A tryptophan on a loop, next to a leucine and near a helical face of mixed hydrophobic and polar residues, is the most distinctive feature of this site. The target is a DUF2203 family protein from a Bdellovibrionales bacterium, and the binder is a 79-residue helical minibinder.

Target sequence: MLGPQVVEICRQGKVSIDTANERVAVIWRFTKTQSQLVDRLIAQLEAVNHDQLDRVNELETEINDLINRWHSKIRKLGGCPKGLWMADFDSGDGYFSWKFPEREILYWRPYEDGFADRMPVEKWLRRRNLQATAYAASILP

Starting binder: DEERRRIERFYYLLEYLIQRFSRKLEERAKKNKSPDGRKKLKAFKKILKAFKKFLRNPKSGNSPSVFSFFREVIRIFRR

All structures and binding effects here are computed predictions, and none is measured. Each candidate adds mutations to the template, the best binder so far, and is compared with it.

What do E8Y in the binder's first helix and R71S in its third do, when the starting design has no reliable pose or contacts? The predicted effect is negative, and both are dropped. The pose remains uncertain, so contacts offer no explanation.

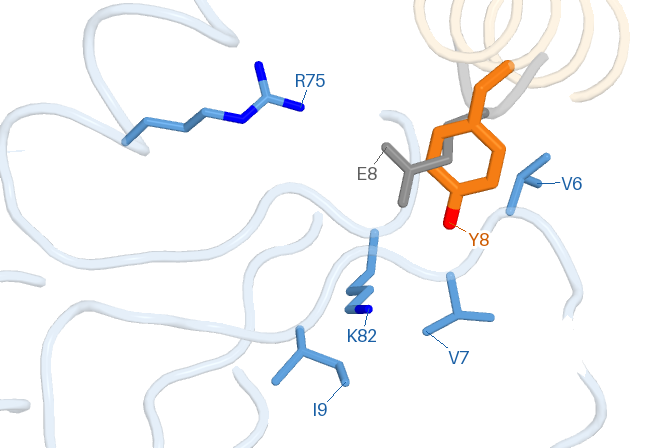
E8Y near the target's Arg75 and Lys82, with the old side chain gray, the new one orange and target residues blue. Only one of the repeated predictions is pictured each time, with dashes for its possible hydrogen bonds; the text follows the consensus of the predictions, so the two can differ.

How does R5Y fare, replacing a first-helix arginine with no known partner? Its predicted effect is negative too. The binder still has no dependable placement, and Arg5 stays.

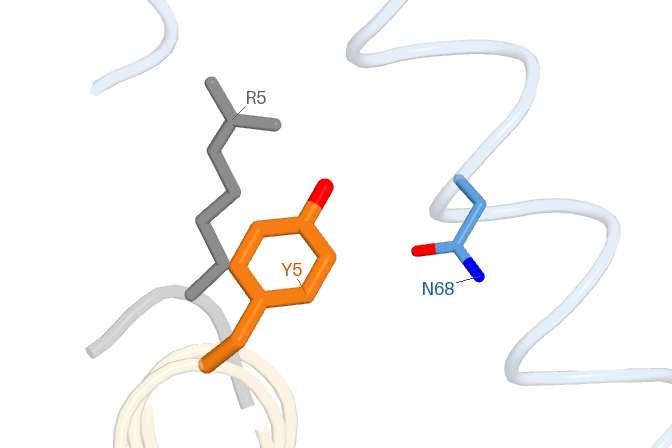
R5Y near the target's Asn68, with the old binder laid onto the new pose.

What about Y12E in the first helix with L55K in the second, where neither old residue has established contacts? The predicted effect is positive, and both enter the template. Glu12 hydrogen-bonds to the target's His71 and Leu84 backbone and rests against Gly83. Lys55 makes no lasting contact, so the glutamate is the likelier contributor, though it is not tested alone.

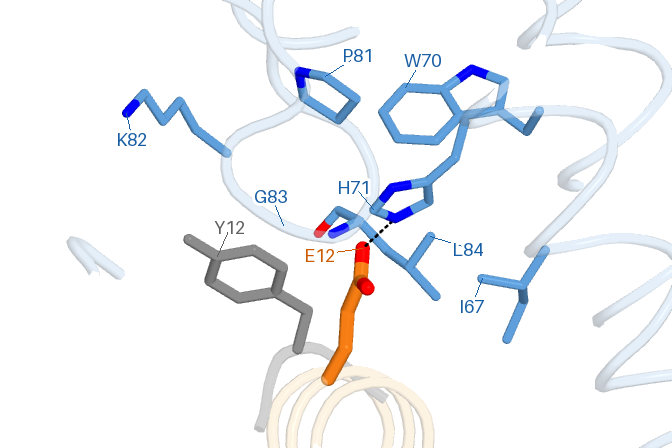
Y12E with the target's His71, Gly83 and Leu84.

What follows from K24R, at a first-helix position without steady contacts, and R78A, which removes third-helix hydrogen bonds to the target's backbone at Glu46, Ala47 and Val48? The pair has a positive predicted effect and is kept. Neither new residue holds onto the target, while the binder's Tyr16 gains a hydrogen bond to the target's Trp85. The contacts leave the cause unclear.

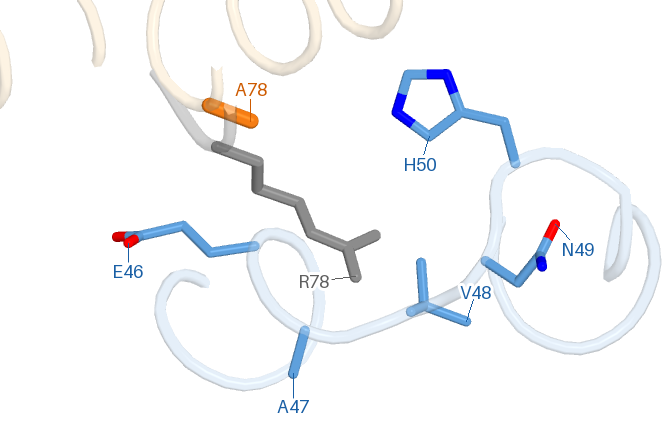
R78A beside the target's Glu46, Ala47 and Val48.

What if E12I replaces the glutamate that bonds to the target's His71 and touches Gly83? The predicted effect is strongly negative, and Glu12 stays. The model can no longer place the binder confidently. A branched hydrocarbon probably suits this spot poorly, with a histidine and backbone groups close by.

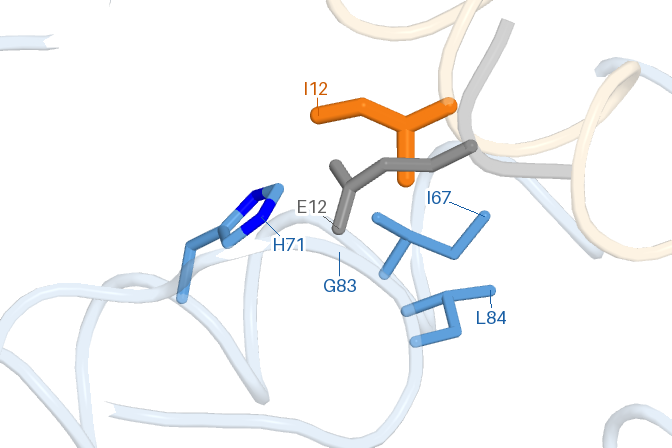
E12I with the target's His71, Gly83 and Leu84.

How does R9N do, given that this first-helix arginine lies against the target's Asn64 and Ile67, bonds to Asn68 and His71, and sits near Arg75? Here the predicted effect is strongly positive, and Asn9 joins the template. In a shifted pose, it hydrogen-bonds to the target's Asn64, Asn68 and His71 and still touches Ile67. A short neutral amide can both donate and accept hydrogen bonds, and it probably also relieves repulsion from Arg75.

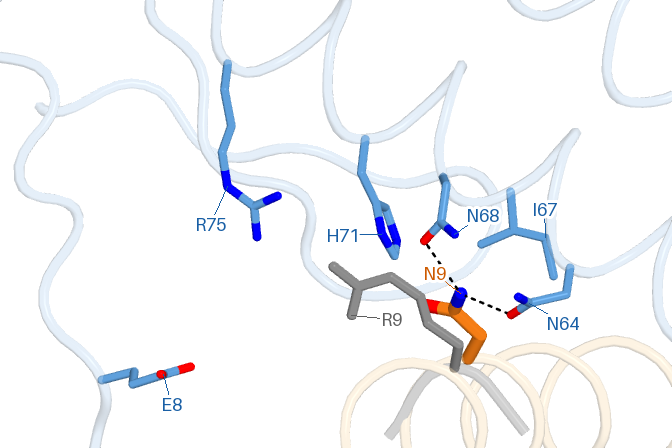
R9N among the target's Asn64, Ile67, Asn68, His71 and Arg75.

And N9P, which takes that hydrogen-bonding asparagine away? It is rejected, with a strongly negative predicted effect and no reliable pose. Proline cannot make those side-chain bonds and may also distort the helix.

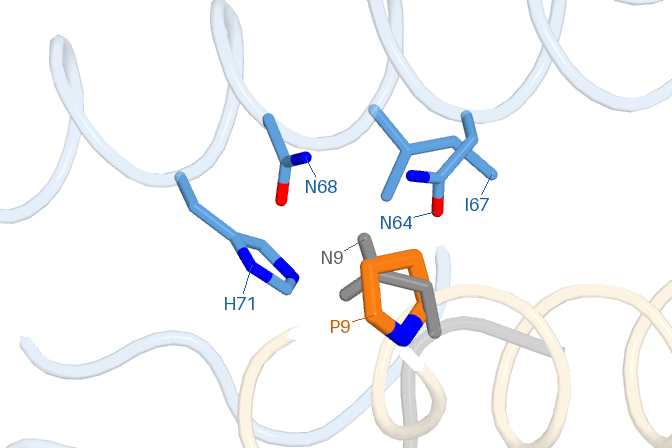
N9P with the target's Asn64, Asn68 and His71.

What comes of F21Y and A78R, when first-helix Phe21 only grazes the target's Ile42 and Glu46, and Ala78 only grazes Glu46? The predicted effect is strongly positive, and both are carried forward. Tyr21's hydroxyl bonds to Glu46, and the restored Arg78 bonds to that residue's backbone. The pose shifts, giving the binder's Arg6 a salt bridge with the target's Glu60 and bringing its Phe10 against Ile63 and Asn64. The gain may reflect this wider reseating as well as the new bonds.

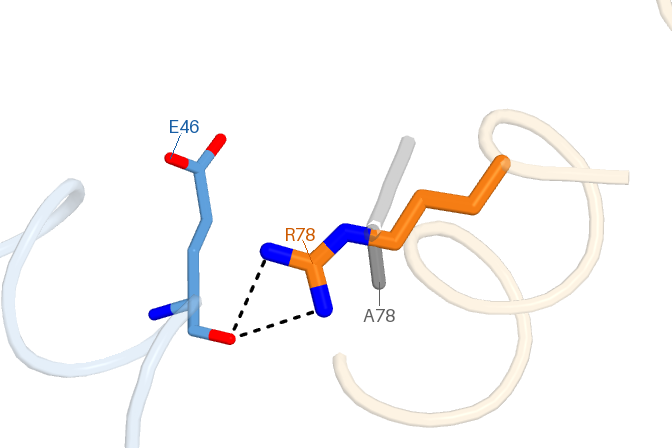
A78R beside the target's Glu46, with the old binder laid onto the new pose.

What happens with E3R and R6Q in the first helix, where Glu3 has no steady partner and Arg6 pairs with the target's Glu60 and touches Asn64? The predicted effect is strongly negative, so neither is kept. Arg3 finds no partner, and Gln6 retains only Asn64. The binder moves, and its Phe10, Leu13 and Tyr16 lose packing. Losing the link to Glu60 is a plausible cause, though E3R may contribute.

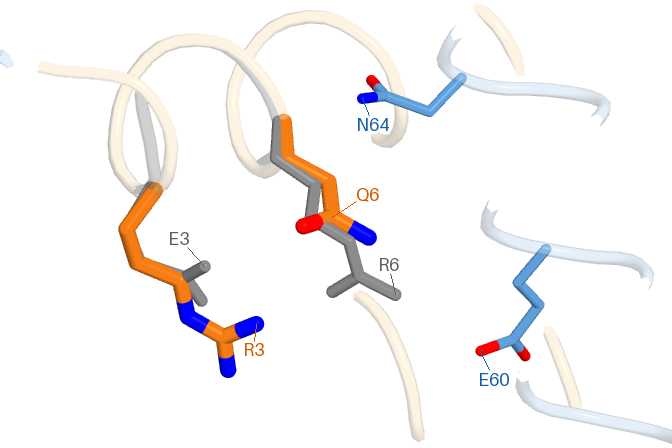
R6Q and E3R, with the target's Glu60 and Asn64.

What does R78Q do to a binder whose Arg78 bonds to the target's Glu46 backbone? The predicted effect is neutral, and the template stands. Gln78 hardly reaches Glu46, so that bond seems dispensable, which points to Tyr21 as the main source of the earlier joint gain.

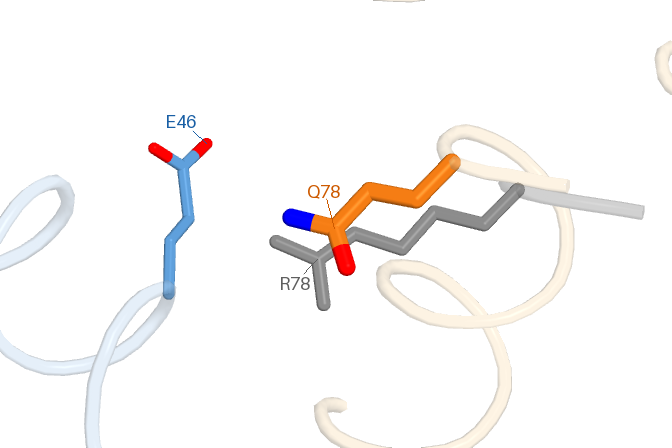
R78Q beside the target's Glu46.

How about E12F, at the glutamate contacting the target's His71 and Gly83, with F69L at a third-helix position lacking steady contacts? A negative predicted effect rules the pair out. Phe12 lies against the target's His71, Lys82 and Gly83 without hydrogen bonding, and Leu69 stays unengaged. The binder's Arg6 bridge and Phe10 packing are lost, perhaps because the bulky ring displaces the helix.

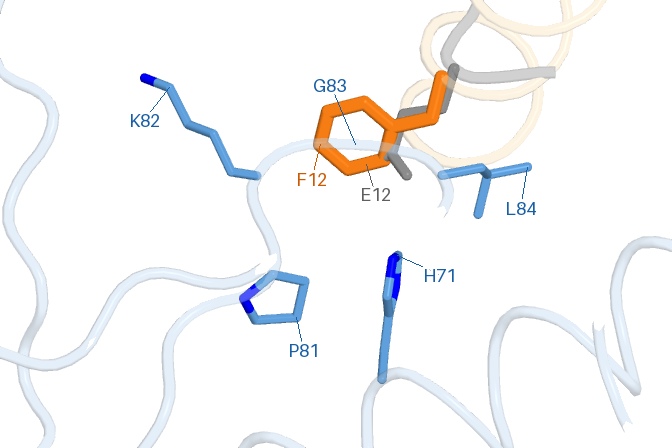
E12F with the target's His71, Lys82 and Gly83.

What is the result of L17F and Y21N, where first-helix Leu17 brushes the target's Ile42 and Glu46, and Tyr21 bonds to Glu46? The predicted effect is strongly negative, and both are discarded. Phe17 meets Ile42, but Asn21 is probably too short to reach Glu46. The Arg6 and Phe10 contacts again suffer as the binder shifts, and either mutation could be responsible.

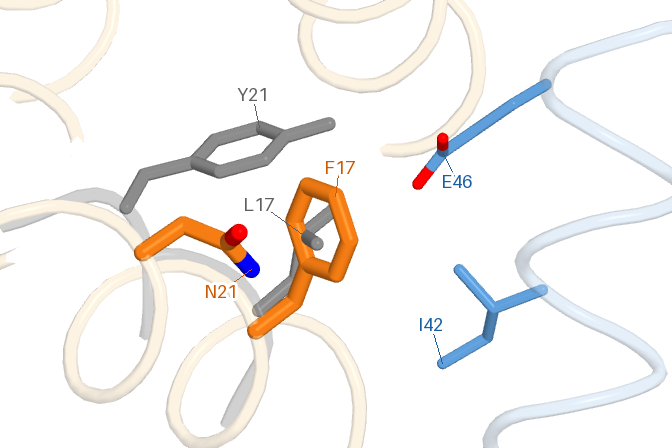
L17F and Y21N with the target's Ile42 and Glu46.

What if E12D shortens the binder's partner for His71, while F67W enlarges the third-helix ring resting on the target's Leu45, Val48 and Val56? Together their predicted effect is neutral, leaving the template unchanged. Trp67 covers the same hydrophobic patch, and Asp12 touches Gly83 without bonding to His71. That bond may therefore matter less than having a modestly sized polar residue here, unless the two mutations offset each other.

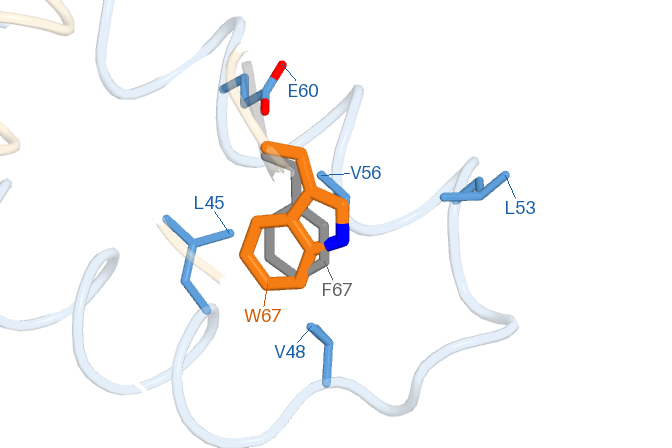
F67W with the target's Leu45, Val48 and Val56.

How do R6L and E12Q fare, removing the charges that face the target's Glu60 and His71? The predicted effect is negative, and neither is adopted. Gln12 preserves the glutamate's contacts, whereas Leu6 keeps only the target's Asn64, and the binder's Phe10 and Leu13 lose packing as it moves. Suspicion falls on position 6, though Glu12's charge may count too.

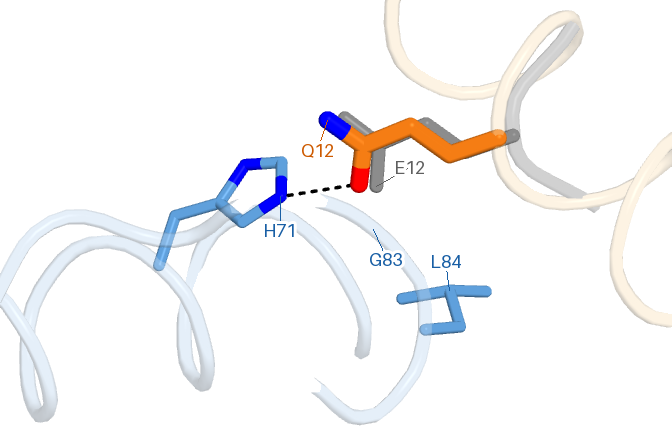
E12Q with the target's His71, Gly83 and Leu84.

What about R6Y, at the salt bridge to Glu60, with R71E, where the binder's arginine leans on the target's His50? The predicted effect comes out neutral, and the template keeps both arginines. Tyr6 hydrogen-bonds to Glu60 and touches Asn64, while Glu71 bonds to His50. Position 6 may need a long donor that reaches Glu60 more than a positive charge, although Glu71 could be compensating.

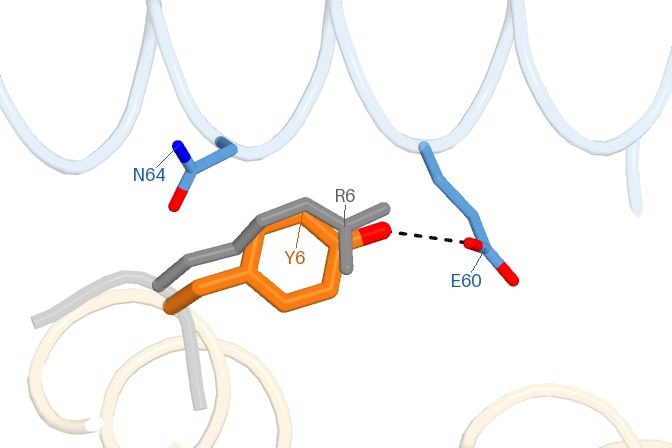
R6Y with the target's Glu60 and Asn64.

What follows from R20K, at a first-helix salt bridge with the target's Asp39, and F67E, at the ring covering Leu45, Val48 and Val56? The candidate is set aside, its predicted effect strongly negative. Lys20 keeps the bridge, but Glu67 abandons the patch and sits near the target's Glu60 in a shifted pose. Lost hydrophobic packing and repulsion between the acids are the likely causes.

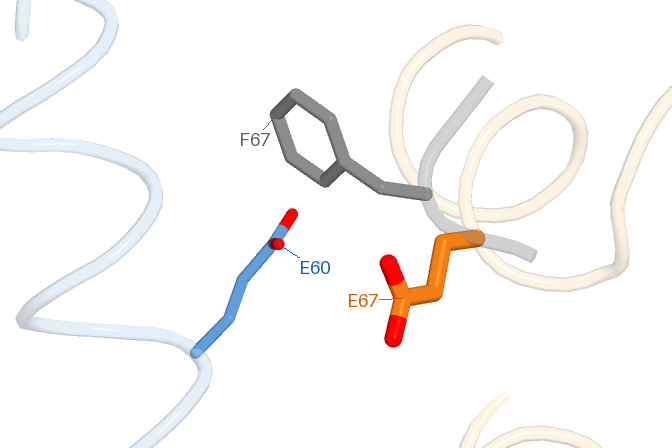
F67E near the target's Glu60, with the old binder laid onto the new pose.

What does F67L do alone to that same ring on Leu45, Val48 and Val56? The predicted effect is negative, and Phe67 stays. Leu67 contacts the target's Leu45, Val56 and Glu60 but misses Val48, suggesting that it takes a broad aromatic side chain to span the patch.

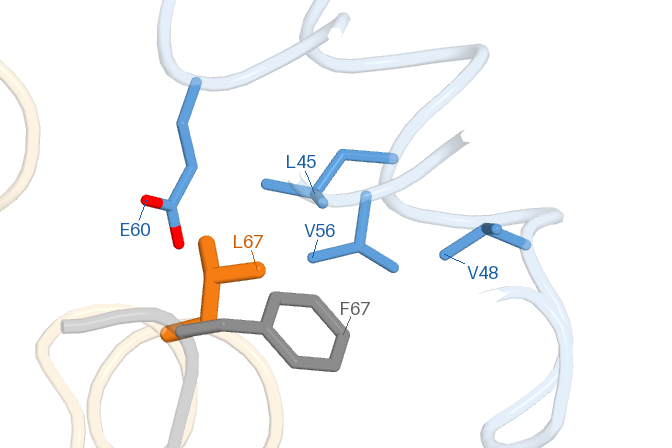
F67L with the target's Leu45, Val48, Val56 and Glu60.

The best design overall carries R9N, Y12E, F21Y, K24R and L55K. Its modelled interface is confident, and it is predicted to bind far better than the start.

Final binder: DEERRRIENFYELLEYLIQRYSRRLEERAKKNKSPDGRKKLKAFKKILKAFKKFKRNPKSGNSPSVFSFFREVIRIFRR

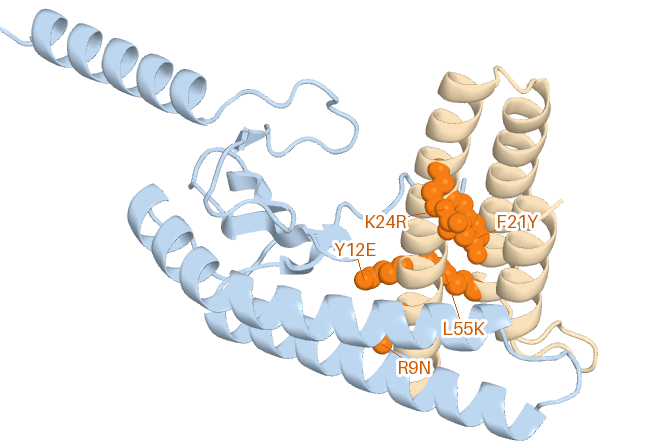
The final complex, with the target pale blue, the binder pale orange and side chains that differ from the start as orange spheres.

So what does this target want? The predictions favor a binder whose first helix places polar side chains along the site: a long donor at position 6 for the target's Glu60, asparagine at 9 for Asn64 and Asn68, an acidic residue at 12 near His71 and Gly83, and tyrosine at 21 for Glu46. The binder's Arg20 also pairs with Asp39.

Between these, the binder's Phe10, Leu13 and Tyr16 cover the target's Ile42, Ile63, Leu84 and Trp85, though none is varied here. On the third helix, the predictions favor an aromatic residue at 67 over the target's Leu45, Val48 and Val56, while position 78 looks tolerant. They disfavor proline or arginine at 9, hydrophobic residues at 12, and leucine or an acid at 67. With less certainty, since these mutations come in pairs, they also disfavor side chains at 6 and 21 that cannot bond to the target's glutamates.